# Reshaping a Small Helical Binder for Tryptophan–tRNA Ligase

A histidine on a helix is the most distinctive feature of this site: an aromatic, polar side chain that several binder residues crowd around at once. It belongs to tryptophan–tRNA ligase from bony vertebrates (Euteleostomi), the enzyme that attaches tryptophan to its transfer RNA. The binder is a minibinder of 67 residues with three helices.

Target sequence: MSKSDPQRLATVNIADSPDEIVLKFRKAVTDFTSEVTYDPAARPGVSNLVSIHAAVTGLSIKEVLHQATGLDTAHYKMVVAESVIQKFAPIRNEIKKLQEDKSHLIKVLEDGAEKAKELAAPIYREIRRLVGFQ

Starting binder sequence: QPLFSEEEAEEIRANRDENLEKFRRNGASPERVRRLRAYIEAIEAYAFGEEGGSLEAIREARERFFQ

Here is the predicted structure of the unmutated complex.
């Protein structure tokens, strides 16, 4: 029984487009219709979304739950995806610019990609847990 | 490629209508209900690939709702 195969295919990449990030959050294990709450024991799926939202915004859990006002989990998934996209947009845009400039030195591209991975690693660990590959 | 199937989109819309009605019944003003609907519709426009959908539109609608 291998736990590693699905994780390789579903890992959020720093260079993922906004659409790709949204698709990966869509596949996260949550219900569609419930209110957004934080109860890791009873509601681990939506509670992981709340934790990721707090991590990428720097908000407390209480502040995050306030920002979920009026949203069900389906819509909240998209808000969390937006927050992740916003957090990584400067890094993603720098990587994309380097990749599109084919005349740039390989060293510059590799350095930019490596810095982006270092900045993103803690948050990607939480995202991977949410998409159910652990 | 669409982020959600048509069946998923229909379910999401039906659930949001029910939740908006609950929000109204719980004492939200007509203006707050209108702003929450606009916020939810901005999220859906992006998620369903509709014309005018964007992350910026979601952010702007959120700001108005939480004003």
């Amino acid at each position: 029984m291998s736990k590693s195969d699905p994780q390789r295919l579903a890992t959020v990449n720093i260079a993922d487009s906004p659409d790709e990030i949204v698709l990966k959050f869509r596949k996260a294990v949550t219900d569609f219709t419930s209110e957004v709450t934080y109860d890791p024991a009873a509601r681990p799926g939506v509670s992981n979304l709340v934790s990721i939202h707090a991590a990428v915004t720097g908000l407390s859990i209480k502040e995050v739950l306030h920002q979920a006002t009026g949203l069900d989990t389906a819509h909240y998934k998209m808000v969390v995806a937006e927050s992740v996209i916003q957090k990584f947009a400067p890094i993603r845009n720098e990587i994309k610019k380097l990749q599109e400039d084919k005349s740039h030195l390989i060293k510059v591209l590799e350095d930019g990609a490596e810095k982006a991975k270092e900045l993103a690693a803690p948050i990607y660990r939480e995202i991977r847990r949410l998409v159910g590959f652990q | 490629q669409p982020l959600f199937s048509e069946e998923e989109a229909e379910e999401i819309r039906a659930n949001r209508d029910e939740n908006l009605e609950k929000f109204r019944r719980n004492g939200a003003s007509p203006e707050r209900v209108r702003r929450l609907r606009a916020y939810i519709e901005a999220i859906e426009a992006y998620a369903f690939g509709e014309e005018g959908g964007s992350l910026e539109a979601i952010r702007e609608a959120r700001e108005r709702f939480f004003q």

That histidine is the target's H75. In the starting model, the binder's R16, I40, I43 and E44 all met it, and E44 also hydrogen-bonded to it. Two charged pairs flanked this center: binder E8 with target R26, and binder R62 with target E82. Greasy binder side chains covered much of the remaining surface, including the target's V22, L71 and M78.

All structures and binding outcomes described here were computed; none was measured. Each trial made one change to the parent sequence, meaning the best design so far, and a change was carried forward only if the prediction improved.

## Trial 1: I40M

Owing to I40M, a change in the middle of the binder's second helix, the complex was predicted to strengthen by a large margin. The parent sequence now carried M40.

The contacts don't explain this. I40 had touched the target's L71 and H75, while M40 kept only H75. Elsewhere, the binder's I12 lost its contact with A74 and I43 lost its contact with L71. Methionine is as greasy as isoleucine but more flexible, which may have helped it settle beside H75, though the model doesn't show that directly.

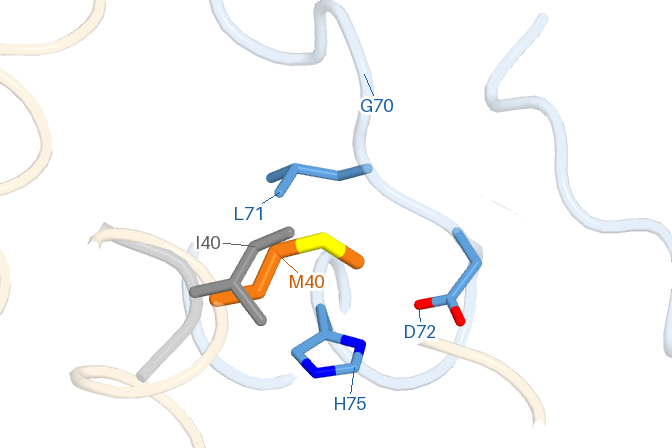
I40M on the binder, with the old side chain in gray, the new one in orange, and target residues G70, L71, D72 and H75 in blue. The close-ups each come from a single predicted structure, whose polar contacts are dashed; a bond that most other predictions lack is treated as absent in the text.

## Trial 2: E8Q

Adding E8Q to the binder's first helix was expected to make binding far weaker. The parent sequence kept E8.

Before the change, E8 formed a salt bridge with the target's R26. With Q8, the model no longer found a placement on the target that could be trusted, so there were no new contacts to read. Glutamine is close to glutamate in size but carries no charge, so the likely reason is that it could not replace the attraction to the positive arginine.

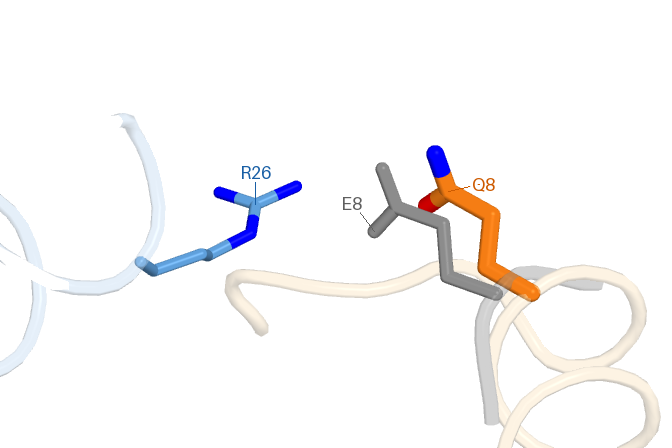
E8Q laid onto the earlier design's pose, with target residue R26.

## Trial 3: M40F

So here's the deal with the M40F variant, which revisited the second helix: it was predicted to bind the target far worse. M40 stayed in the parent sequence.

M40 had rested against the target's H75. With F40, the prediction gave no dependable placement, so any contact with H75 was left unresolved. Phenylalanine is greasy too, but it is bulkier and more rigid than methionine. A plausible inference is that the ring was too large for the space available here.

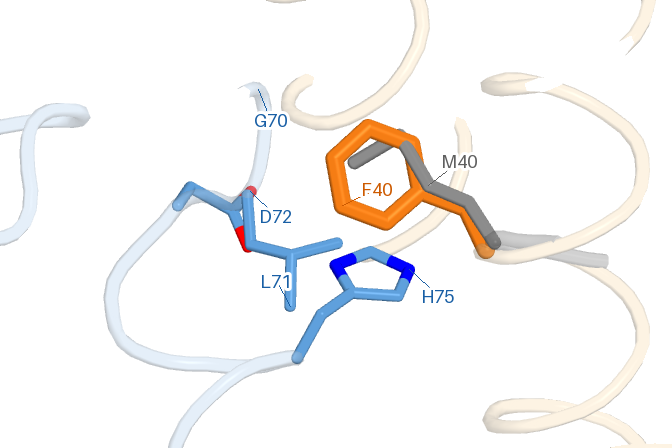
M40F laid onto the earlier design's pose, with target residues G70, L71, D72 and H75.

## Trial 4: Y46W

Owing to Y46W, near the end of the second helix, the complex was predicted to strengthen, a plain gain rather than a dramatic one. W46 joined M40 in the parent sequence.

Y46 had touched only the target's V22. W46 kept that contact and also reached M78, A81, E82 and I85. Tryptophan is the largest of the aromatic side chains, and its extra surface probably accounts for the wider contact with this mostly greasy patch.

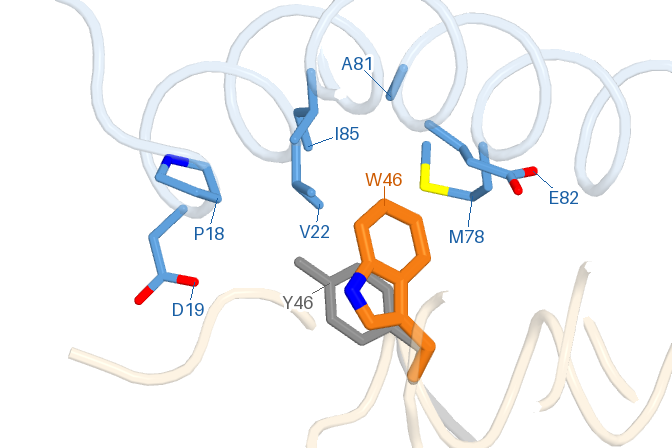
Y46W, with target residues P18, D19, V22, M78, A81, E82 and I85.

## Trial 5: I43L

Adding I43L to the second helix was predicted to make binding no different in any meaningful way. The parent sequence kept I43.

I43 lay against the target's H75, M78 and V79, and L43 met the same three. Two other binder residues, I12 and F48, gained contacts with M78, yet the predicted outcome did not move. Leucine and isoleucine are equally greasy and the same size, which likely made them interchangeable here.

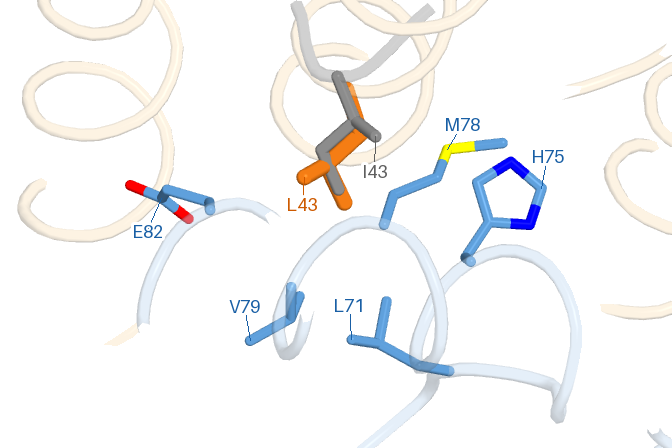
I43L, with target residues L71, H75, M78, V79 and E82.

## Trial 6: I43V

So here's the deal with the I43V variant: it was predicted to bind the target about the same. Again I43 remained in the parent sequence.

Valine is smaller than isoleucine, and the contacts reflected that. V43 still met the target's H75 and M78, but the touch on V79 disappeared. Because the prediction held steady, the V79 contact was probably worth little by itself, and a modest greasy side chain seemed to be enough.

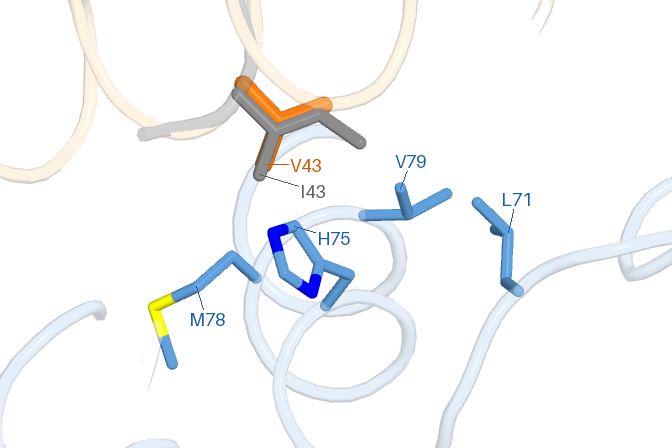
I43V, with target residues L71, H75, M78 and V79.

## Trial 7: Y39F

Owing to Y39F, also on the second helix, the complex was predicted to stay about as strong as before. Y39 was retained in the parent sequence.

The two side chains differ only by tyrosine's hydroxyl group. Y39 rested against the target's L71, and F39 did the same. The model showed no hydrogen bond from Y39 to the target, so it makes sense that removing the hydroxyl cost nothing noticeable. The aromatic ring seemed to supply the contact.

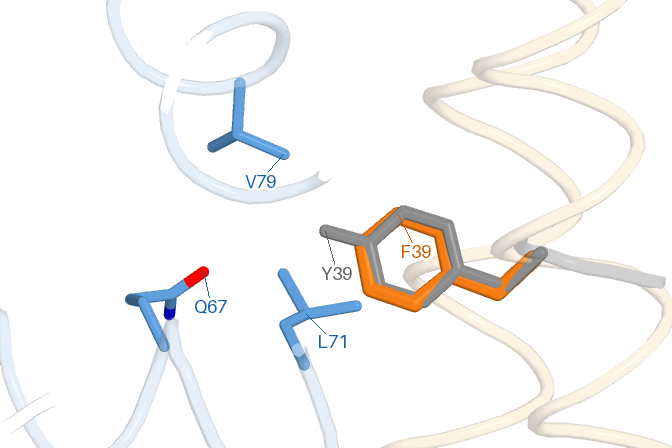
Y39F, with target residues Q67, L71 and V79.

## Trial 8: F66H

Adding F66H, close to the end of the binder's third helix, was expected to leave binding roughly unchanged. The parent sequence kept F66.

Here the contacts changed although the outcome did not. F66 had touched the target's H66, Q67 and T69. H66 on the binder touched only Q67, but its side chain also made a hydrogen bond to that residue's backbone. The new polar contact may have made up for the greasy surface that was lost.

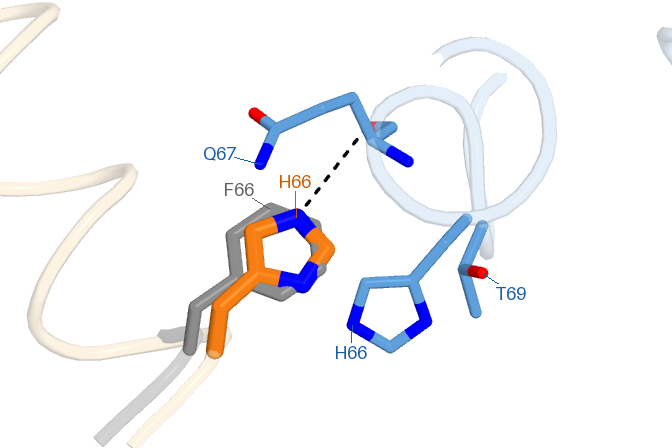
F66H on the binder, with target residues H66, Q67 and T69.

## Trial 9: M40T

So here's the deal with the M40T variant: it was predicted to bind the target about the same. The parent sequence still carried M40.

Threonine is shorter and more polar than methionine, yet T40 still met the target's H75, just as M40 had. The likely reading is that this spot could accept a smaller side chain and some polarity, provided that nothing too bulky was placed there.

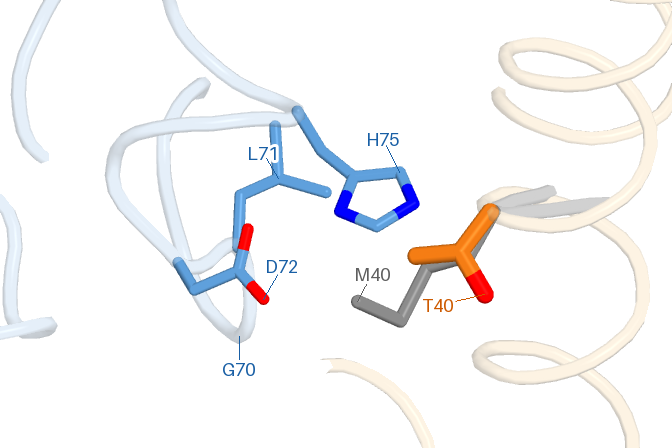
M40T, with target residues G70, L71, D72 and H75.

## Trial 10: R62Y

Owing to R62Y, on the third helix, the complex was predicted to weaken severely. R62 stayed in the parent sequence.

R62 had formed a salt bridge with the target's E82. Once tyrosine took its place, the model could not settle on a believable arrangement with the target. Tyrosine brings an aromatic ring but no positive charge, so losing the attraction to the negative glutamate is the most probable cause.

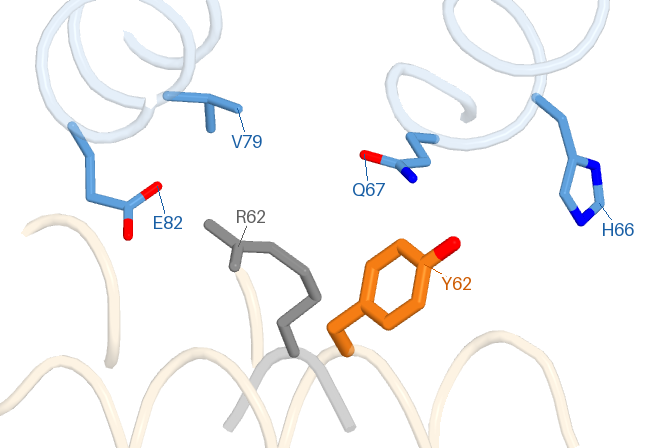
R62Y, with target residues H66, Q67, V79 and E82.

## Trial 11: R59I

Adding R59I, one helical turn before R62, was predicted to make binding neither clearly tighter nor clearly weaker. The parent sequence kept R59.

Although R59 is also an arginine, it had only faint contact with the target's E82 and Q86 and formed no salt bridge. I59 was just as loosely placed near the same two residues. With so little contact to lose, swapping a charged side chain for a greasy one probably had little to act on.

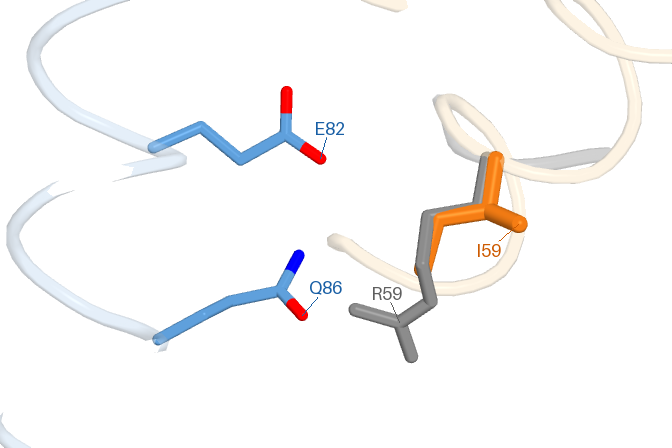
R59I, with target residues E82 and Q86.

## Trial 12: I12M

So here's the deal with the I12M variant, on the first helix: it was predicted to bind the target better, by a clear but not large step. M12 entered the parent sequence alongside M40 and W46.

I12 had only grazed the target's A74 and H75. M12 made fuller contact with both. Methionine's side chain is longer and more flexible than isoleucine's, which probably let it cover these neighbors more completely.

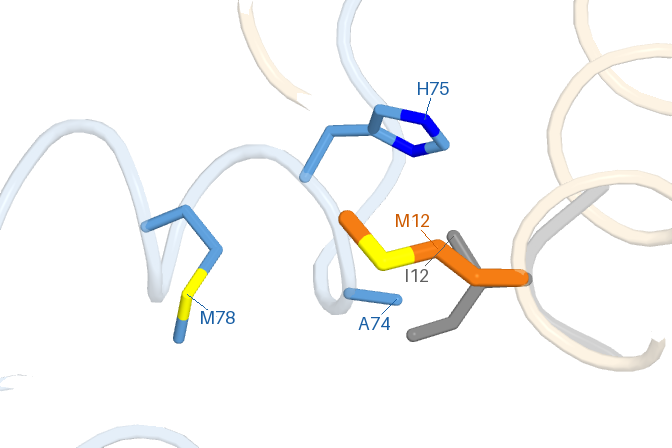
I12M, with target residues A74, H75 and M78.

## Trial 13: E8I

Owing to E8I, the complex was predicted to weaken, though less drastically than with E8Q. E8 was kept in the parent sequence.

E8's salt bridge with the target's R26 was gone, and I8 held no lasting contact of its own. The nearby L3 also lost the hydrogen bond from its backbone to R26. A greasy side chain cannot pair with a positive charge, which fits the loss. The contacts don't explain why isoleucine fared less badly than glutamine.

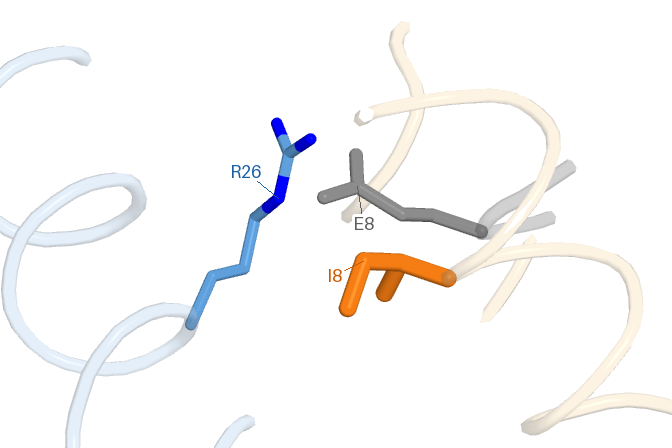
E8I, with target residue R26.

## Trial 14: L36I

Adding L36I, near the start of the second helix, was predicted to make binding no different overall. The parent sequence held on to L36.

L36 rested against the target's G70, and so did I36. Elsewhere, E8 gained a packing contact with R26, and I43 gained one with L71, but neither shifted the prediction. Leucine and isoleucine match in size and greasiness, so either probably suited this loop residue.

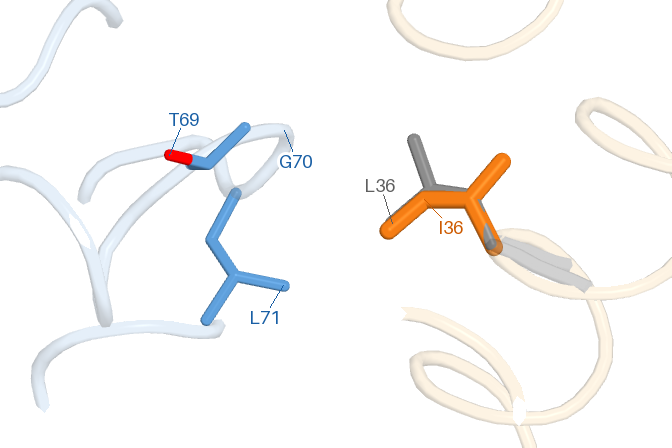
L36I, with target residues T69, G70 and L71.

## Trial 15: L3V

So here's the deal with the L3V variant, in the loop before the first helix: it was predicted to bind the target about the same. The parent sequence kept L3.

L3 touched the target's D19 and V22, and V3 touched both plus L23. The hydrogen bond to R26 also survived. That bond comes from the binder's backbone, so a change of side chain need not disturb it. Valine is smaller but still greasy, and that seemed sufficient.

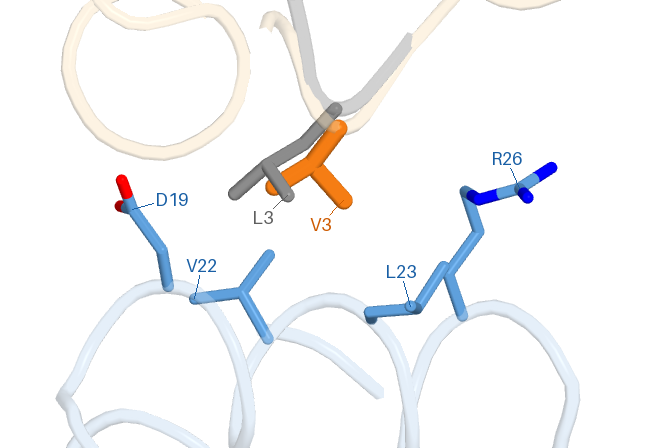
L3V, with target residues D19, V22, L23 and R26.

## Trial 16: M40L

Owing to M40L, the complex was predicted to stay about as strong as before. M40 remained in the parent sequence.

L40 rested against the target's H75, as M40 had, while L3 picked up a contact with L23. Leucine is greasy and of similar bulk to methionine, so a comparable result is unsurprising.

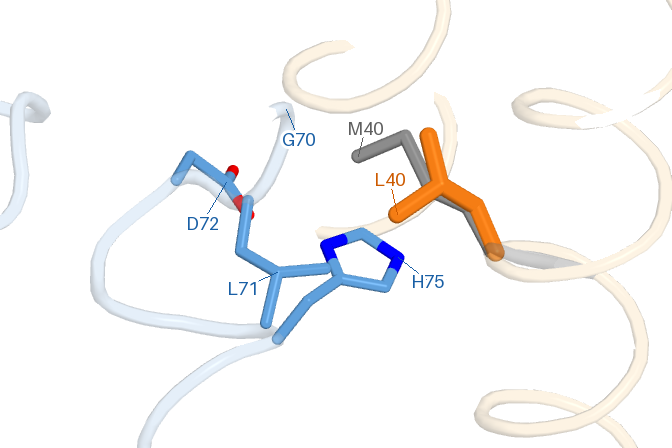
M40L, with target residues G70, L71, D72 and H75.

## The final design and what this target wants

The best design combined I40M, Y46W and I12M, and it was predicted to bind far better than the starting sequence.

Final binder sequence: QPLFSEEEAEEMRANRDENLEKFRRNGASPERVRRLRAYMEAIEAWAFGEEGGSLEAIREARERFFQ

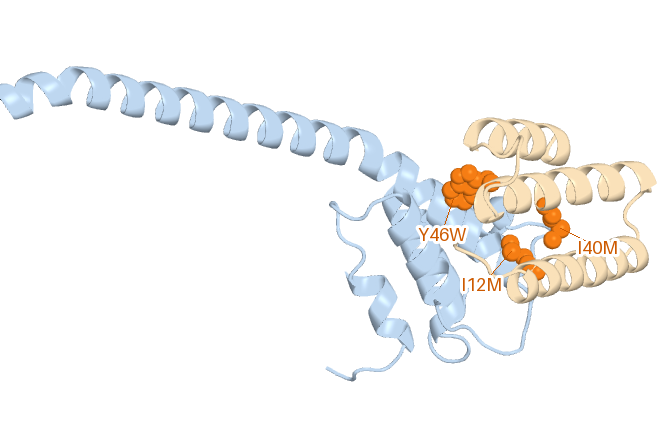
The whole final complex, with the target in pale blue, the binder in pale orange, and the side chains that differ from the start as orange spheres.

The predictions favor keeping the charged pairs first. Position 8 wants a negative side chain facing the target's R26: both uncharged replacements were predicted to be worse. Position 62 appears to want a positive one facing E82, although only tyrosine was tried there.

Next comes greasy surface. A large aromatic at position 46 is favored for spanning V22, M78, E82 and I85, and methionine at position 12 for covering A74 and H75. At position 40, methionine, leucine and threonine were predicted to perform alike beside H75, while phenylalanine was strongly disfavored. Isoleucine did worse than methionine there, for reasons the contacts leave open.

Other positions look forgiving. Positions 3, 36 and 43 accepted other greasy side chains of similar or slightly smaller size, position 39 needed its ring but not its hydroxyl, and position 66 accepted either phenylalanine or histidine. Position 59 seems to matter little.

What the predictions advise against is removing charge opposite R26 or E82, and forcing a bulky ring in beside H75 at position 40.